Student: The target is reactive intermediate/imine deaminase: MSDIIKTDKAPAAIGPYSQGTVLGGLVFTSGQLPIVVETGTMPDTIEEQAKASLENVKAILEAAGSSMNKVLKTTVFLSDMNNFAAFNAVYSTYFAEPFPARSCVQVARLPKDALVEIEAIAER

The starting minibinder is: LVEVLKAELVAEQNGNAYYRVKFRRGDDIFLRAARVDPNGEVSVLDATNDEEVKRAAREALASR

Predicted structure:
């Protein structure tokens, strides 16, 4: 039976999901929209949104007793692949070698018309 | 005083070059994303009010 992660340092789970779950030494985060927790707002630029989404992932992992340096896999959803290079620059500041595995794909639309959504799997 | 310890090109798209930049301010080491646009103008994420970071990045990336 999995444990759940709940923290006020990431956007509240509004809906039938948990911010994160933990099983067998692995932490799974929900997809993180680029909402800045302190203001409740979504920034306008892909760079600021990437930062906000990654800070939300980081907060969930830390609440689980994990950290960004324990991430094994990220999945990145972009609304527009023309934003990939800008996204990638910000992303690169959150990880060090050895880097997590990554999927990055373009989707038709993200919730709240976000430019990016990010989820992670990490060890505890 | 802020100095750049390392700048790595991590992506190029639409005429922009994007860097992962490692800074030092005294004992503090931190990373920021930076962009060089087609006109050579340097922008650093999260440095709007940090003139030393902006200056250090402009100097380090001007010759690239």
């Amino acid at each position: 039976m999995s444990d759940i992660i709940k923290t006020d340092k990431a956007p509240a789970a509004i809906g039938p999901y948990s911010q994160g779950t933990v099983l067998g030494g692995l932490v799974f985060t929900s997809g993180q929209l680029p909402i800045v927790v302190e203001t409740g707002t979504m920034p306008d630029t892909i760079e600021e949104q990437a930062k906000a989404s990654l800070e939300n992932v980081k907060a969930i992992l830390e609440a689980a007793g994990s950290s960004m340096n324990k991430v094994l896999k990220t999945t990145v959803f972009l609304s527009d692949m023309n934003n990939f290079a800008a996204f990638n620059a910000v992303y690169s500041t959150y990880f060090a070698e050895p880097f997590p595995a990554r999927s990055c794909v373009q989707v038709a639309r993200l919730p709240k018309d976000a430019l990016v959504e990010i989820e992670a799997i990490a060890e505890r | 005083l802020v100095e750049v310890l390392k700048a790595e090109l991590v992506a190029e798209q639409n005429g922009n070059a994007y860097y992962r930049v490692k800074f030092r301010r005294g004992d503090d080491i931190f990373l920021r994303a930076a962009r060089v646009d087609p006109n050579g103008e340097v922008s650093v994420l999260d440095a709007t009010n940090d003139e030393e970071v902006k200056r250090a990045a402009r100097e380090a990336l001007a010759s690239r």

Tutor: Every structure and effect on binding here is a computed estimate, not a measurement.

Student: The first trial is A7V, at a position in the binder's first strand with no lasting target contact. Is it bad news for binding?

Tutor: No, it is predicted to be neither good nor bad, so the starting design remains the incumbent. Valine doesn't engage the target either, which probably explains why the extra bulk matters little.

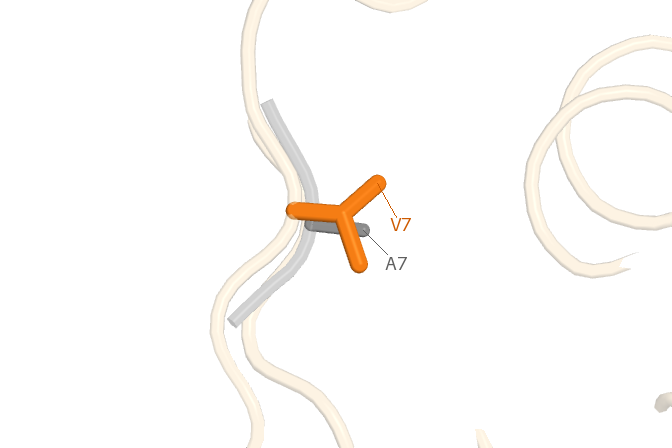
A7V, with the old side chain gray and the new one orange; target residues, blue in close-ups, are too distant to appear here. The close-ups each come from a single predicted structure, whose polar contacts are dashed; only those that persist from model to model count as bonds in the text.

Student: Binder V10 makes a backbone hydrogen bond to target N88 and rests against A89, while the binder's loop residue D46 forms a salt bridge with target K51. Does V10Y with D46Y outperform the incumbent?

Tutor: No, it is predicted to do far worse, with no reliable placement on the target. Two large rings may crowd the interface, though neither can be blamed individually.

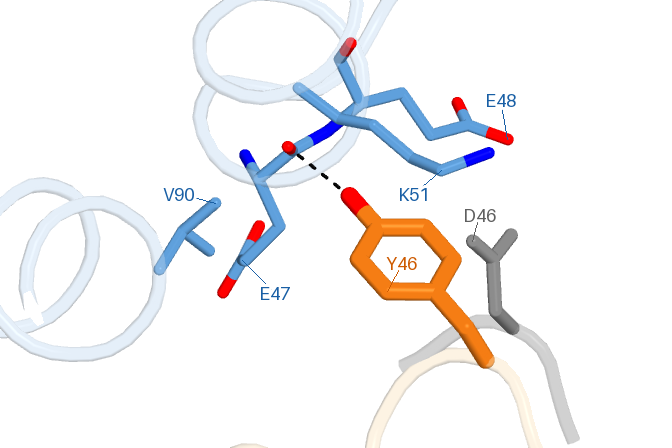
D46Y with target E47, E48, K51 and V90.

Student: R20, on the binder's second strand, lies against target S92 and hydrogen-bonds to the backbone of S92 and F95. Any binding benefit from R20I?

Tutor: None. It is a large predicted liability, and the binder's position becomes uncertain. Arginine can reach backbone oxygens at the end of the target helix. Isoleucine is shorter and its side chain cannot donate hydrogen bonds, so an anchor is probably lost.

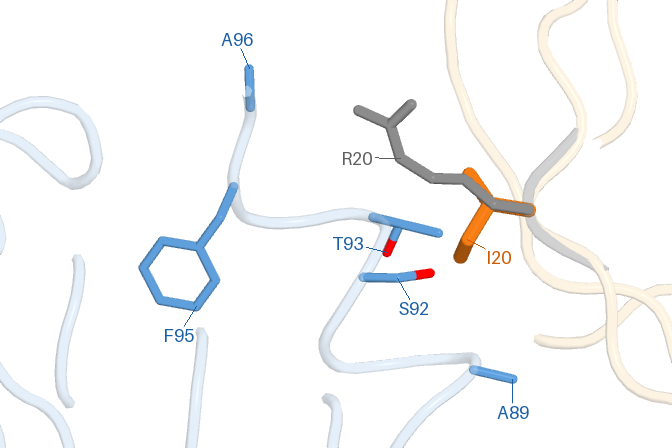
R20I, overlaid on the incumbent's pose, with target A89, S92, T93, F95 and A96.

Student: Binder A11 touches target A85, and L45, on the binder's fourth strand, touches target E47 and V90. Is A11L with L45Y bad news?

Tutor: Yes, very bad news in the prediction, which yields no convincing complex. Both mutations enlarge side chains already touching the target, so either might lack room.

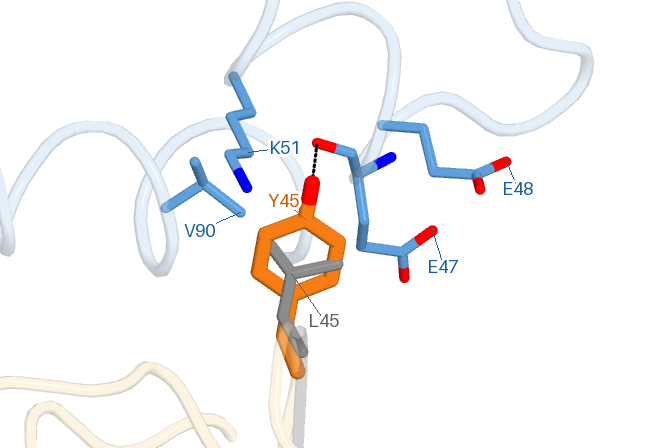
L45Y beside target E47, E48, K51 and V90.

Student: Binder R20 holds the target backbone at S92 and F95, third-strand A33 sits against target A89 and V90, and binder L45 meets E47 and V90. Is it correct that R20Q, A33L and L45Q together beat the incumbent?

Tutor: No, they are expected to fall far behind, without a dependable binding arrangement. Glutamine may be too short at 20, or leucine too large at 33, but the effects cannot be separated.

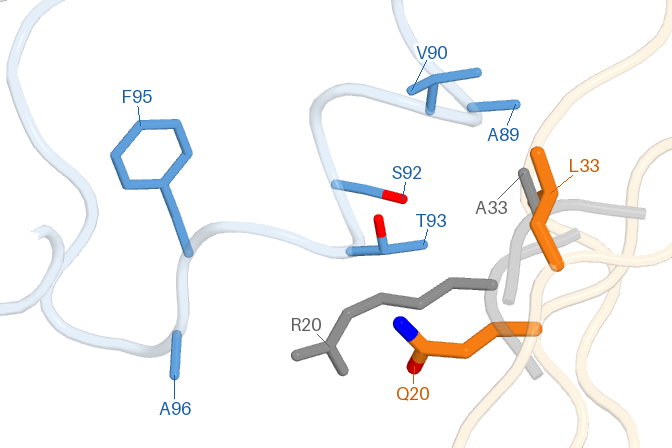
R20Q and A33L with target A89, V90, S92, T93, F95 and A96.

Student: On the binder's first strand, Q13 hydrogen-bonds to the backbone of target M81, N82, F84 and A85. On its second, Y18 covers target A85, A86 and A89. Any benefit from Q13I with Y18I?

Tutor: None; predicted binding suffers greatly, and the docking is unresolved. Isoleucine offers neither glutamine's hydrogen-bonding amide nor tyrosine's broad ring, and either loss could matter.

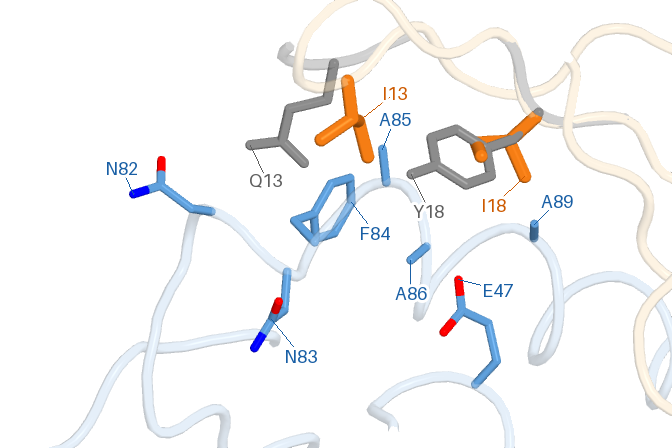
Q13I and Y18I, overlaid on the incumbent's pose, with target residues including N82, F84, A85, A86 and A89.

Student: Binder D46 leans on target K51 and pairs with its charge. Is D46V bad news?

Tutor: No, it is very good news: predicted binding improves greatly, and this becomes the incumbent. Valine nestles against target E47, E48 and K51. Despite its salt bridge, aspartate probably pays for placing a negative charge near two glutamates. Valine avoids that repulsion and can contact the carbon portions of all three side chains.

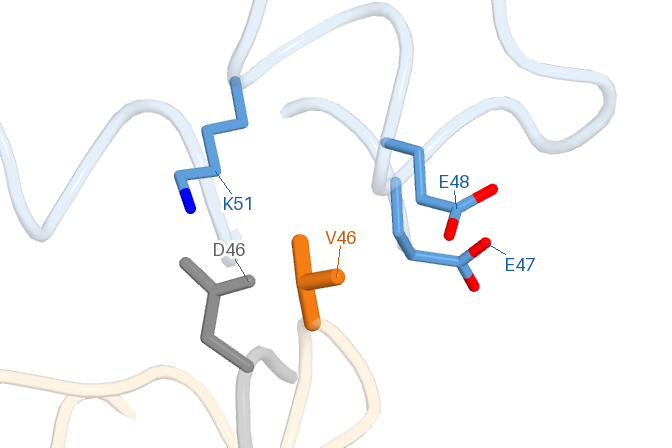
D46V with target E47, E48 and K51.

Student: Binder V10 contacts target N88 and A89, binder Y18 covers the target's alanine patch, and binder R20 bonds to its helix end. Does combining V10I, Y18Q and R20H outperform the new incumbent?

Tutor: No, it underperforms badly in the prediction, and no trustworthy pose emerges. Losing the tyrosine ring or the arginine's reach could explain that, while the part played by V10I is unknown.

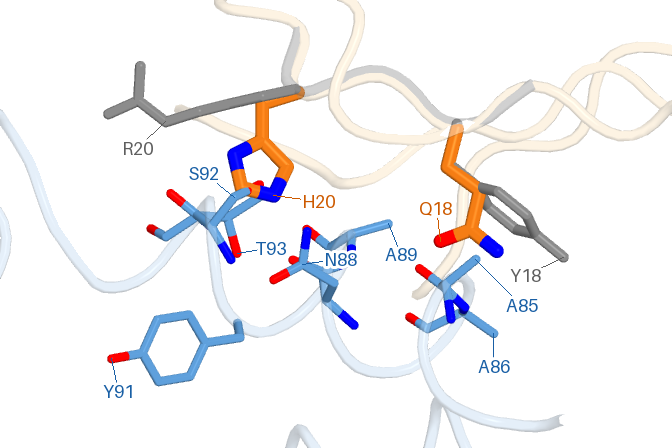
Y18Q and R20H, overlaid on the incumbent's pose, with target residues including A85, A86, A89 and S92.

Student: R32, on the binder's third strand, only grazes target T93, while binder V46 sits against E47, E48 and K51. Any benefit from R32N with V46N?

Tutor: No predicted benefit and no harm, so the incumbent stays. N32 still just brushes T93. N46 touches target E47 and K51 and hydrogen-bonds to the backbone of E47 and E48. Asparagine resembles aspartate without the charge, which supports the idea that shedding the charge matters more than adding hydrophobicity, though R32N complicates the comparison.

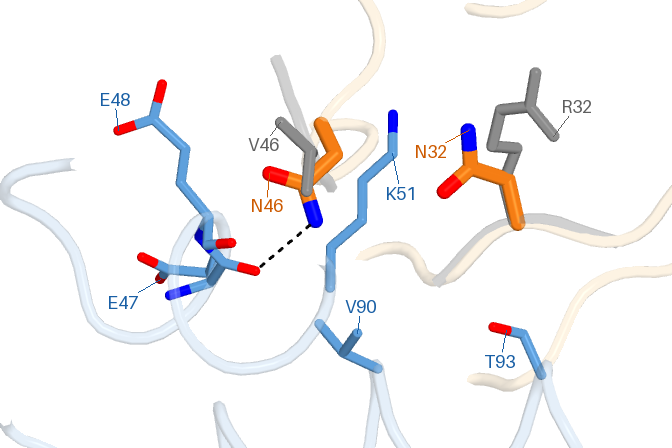
V46N and R32N with target E47, E48, K51, V90 and T93.

Student: Binder L31 rests on target T93, its neighbor R32 skims that residue, and binder L45 touches target E47. Are L31E, R32L and L45H bad news together?

Tutor: Yes, the predicted loss is large, and the binder has no clear seat. Putting a charge at 31 or a polar ring at 45 may spoil the packing that the leucines provide.

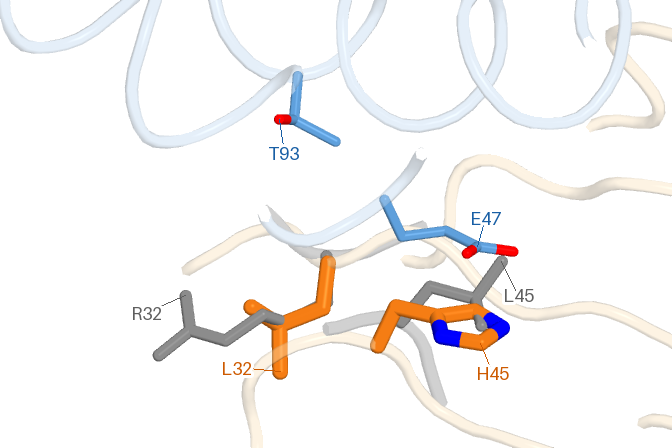
L45H and R32L with target E47 and T93.

Student: Binder V10 meets target N88 and A89, binder R20 bonds to S92 and F95, and binder V46 contacts E47, E48 and K51. Is it correct that V10S, R20N and V46Q improve on the incumbent?

Tutor: No, they are computed to be far worse, leaving the contacts uncertain. Shortening R20 is a plausible cause, given R20I, but the other mutations may contribute.

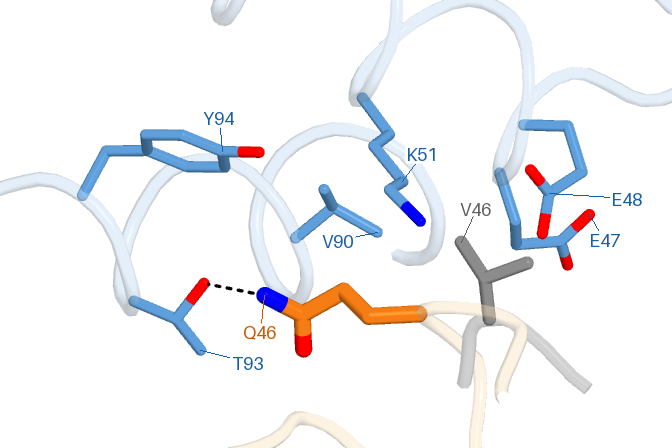
V46Q with target E47, E48, K51, V90, T93 and Y94.

Student: L1, at the binder's tip, has no steady partner, while L31 presses on target T93 and R32 hardly reaches it. Any benefit from L1R, L31N and R32Q?

Tutor: None. They are a predicted liability. R1 stays free of the target, N31 still meets T93, and Q32 grazes it, so the contacts don't explain the drop. Asparagine may simply offer a poorer packing surface than leucine.

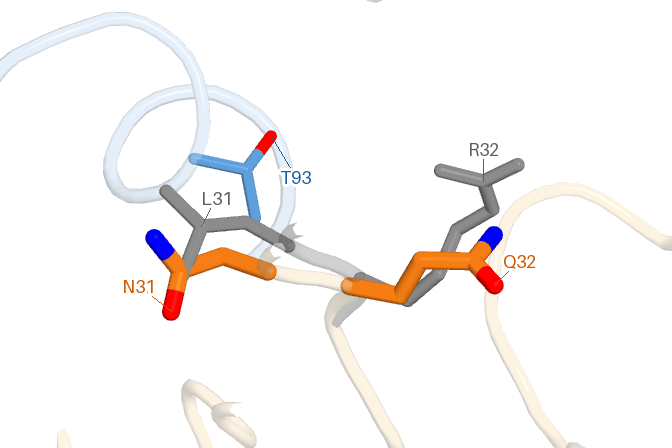
L31N and R32Q beside target T93.

Student: Binder Y18 lies across target A85, A86 and A89. Is Y18L alone bad news?

Tutor: Yes, predicted binding falls sharply, with no well-defined complex. Leucine is hydrophobic, so that property alone seems insufficient. The small alanines leave a shallow surface on the helix that a broad, flat ring probably covers better.

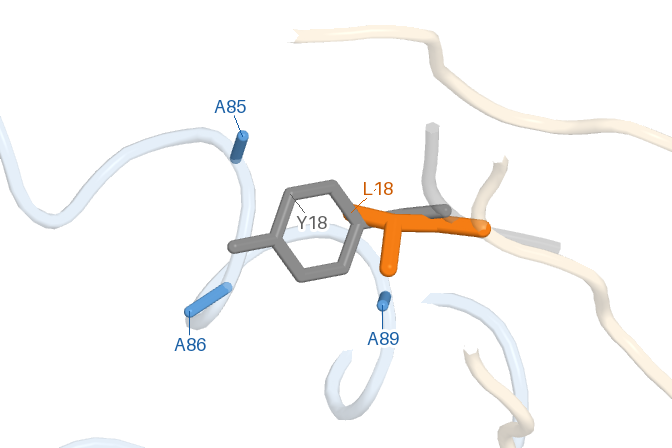
Y18L with target A85, A86 and A89.

Student: In the incumbent, Q13 bonds to the target backbone at M81 and A85, R20 does so at S92 and F95, and A33 fits against target A89 and V90. Does the variant with Q13V, R20H and A33W outperform it?

Tutor: No, it is predicted to trail far behind and cannot be placed reliably. It may weaken both polar anchors while forcing tryptophan into an alanine-sized space.

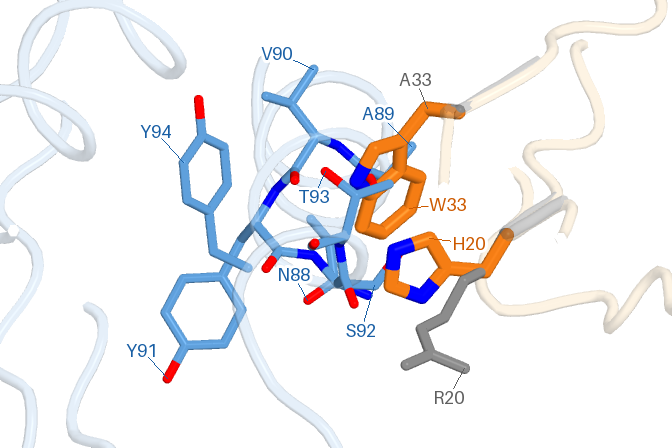
A33W and R20H, overlaid on the incumbent's pose, with target N88 through Y94.

Student: The binder's loop residues L1 and P38 make no sustained target contact, and V46 lies against target E47, E48 and K51. Any benefit from L1M, P38A and V46P?

Tutor: Yes, a predicted benefit, and all three pass into the incumbent. M1 and A38 remain off the interface, and P46 keeps valine's partners, so the contacts leave the gain unexplained. Proline might hold the loop in a favorable shape, but it cannot take sole credit.

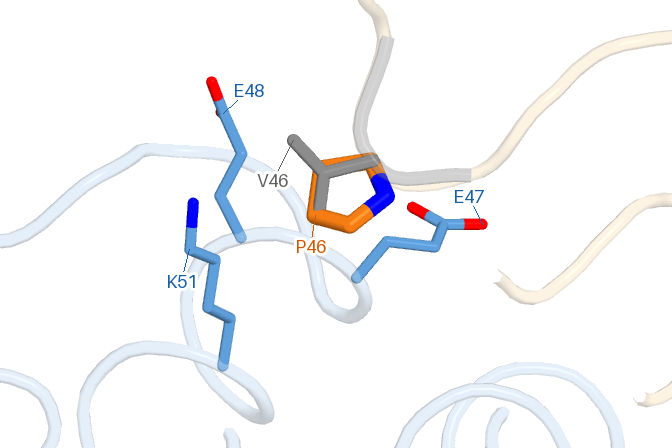
V46P with target E47, E48 and K51.

Student: Binder A11 touches target A85, while the binder's terminal R64 has no regular partner. Is A11G with R64Q bad news?

Tutor: No, it is good news in the prediction, and both are carried forward. Neither G11 nor Q64 holds a steady target contact, but binder N14 gains a hydrogen bond to the backbone of target N82. Glycine may let the strand and adjoining loop settle differently, although R64Q could also contribute.

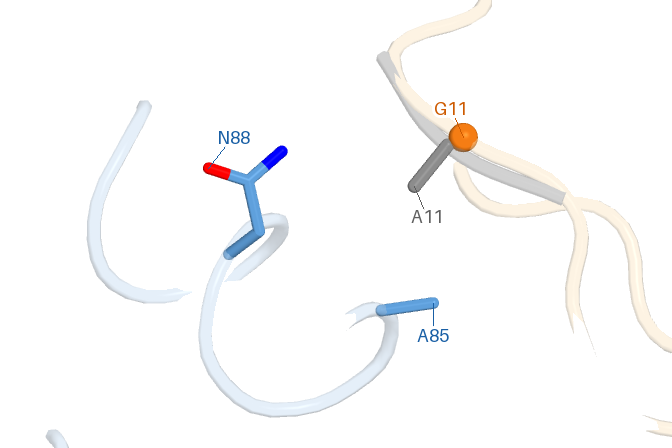
A11G with target A85 and N88.

Student: Binder V10 still has its backbone hydrogen bond to target N88 and its contact with A89. Is it correct that V10M outperforms the incumbent?

Tutor: No, predicted performance is on par, so valine stays. Methionine lies against target S92 instead, and that contact perhaps offsets the ones it gives up.

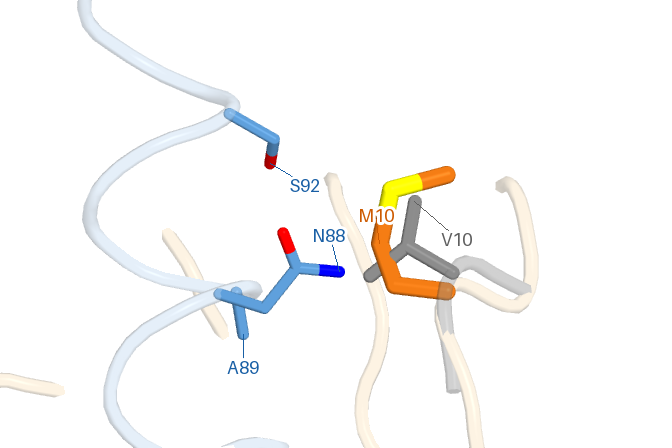
V10M with target N88, A89 and S92.

Student: Binder R20 bonds to the backbone of target S92 and F95, and binder L45 rests on target E47. Any benefit from R20N with L45H?

Tutor: None; the pair is a large predicted liability. N20 hydrogen-bonds to S92, including its backbone, but no longer to F95. H45 still touches target E47, while binder P46 loses its contact there. Asparagine probably lacks arginine's reach, and histidine may disturb the neighboring loop.

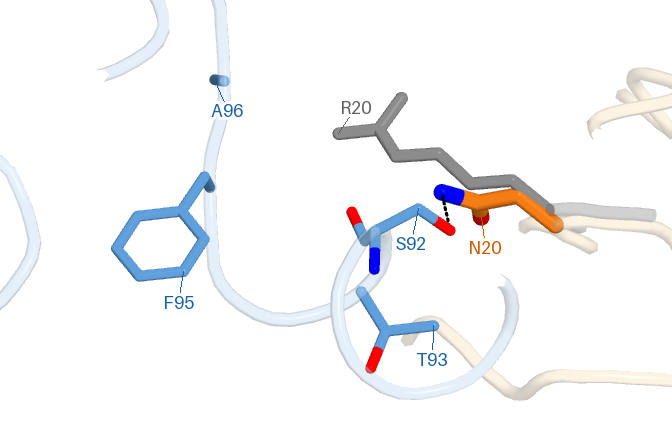
R20N with target S92, T93, F95 and A96.

Student: Which design is best overall?

Tutor: The one carrying L1M, A11G, P38A, D46P and R64Q, with position 46 passing through valine on the way. It is predicted to bind far better than the start, with a confidently modelled interface.

Its sequence is: MVEVLKAELVGEQNGNAYYRVKFRRGDDIFLRAARVDANGEVSVLPATNDEEVKRAAREALASQ

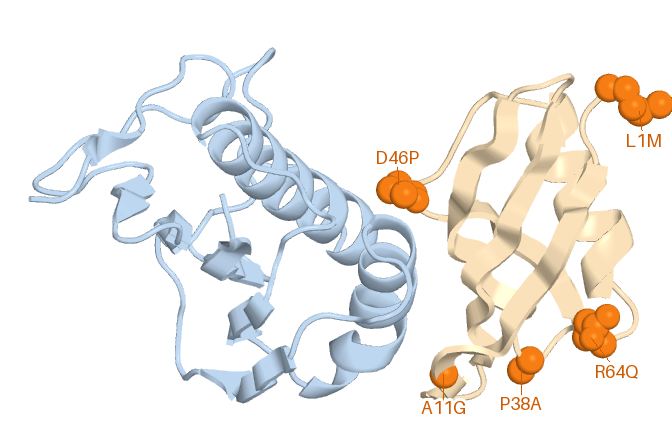
The final complex, with the target pale blue, the binder pale orange and side chains that differ from the start as orange spheres.

Student: What does this target want from a binder?

Tutor: The predictions favor a sheet lying along the target helix from M81 to T93, with a polar anchor at each end. Binder Q13, helped by N14, bonds to the backbone at the beginning, and the long R20 reaches the backbone of S92 and F95. Between them, a broad ring at binder position 18 suits target A85, A86 and A89. Single mutations support R20 and Y18, whereas the case for Q13 rests on combinations.

Around these, the favored binder keeps V10 against target N88 and A89, though methionine does about as well. It has small residues at 11 and 33, L31 against target T93, and L45 against target E47, which also forms a salt bridge with binder R35. At binder position 46, facing target E47, E48 and K51, the predictions prefer a compact, uncharged residue: valine, asparagine or, in the best design, proline.

They argue against aspartate at 46, shortening R20 and removing the ring at 18. More tentatively, since these mutations only appear in combinations, they disfavor bulk at 11 and 33 and polar replacements for the leucines at 31 and 45.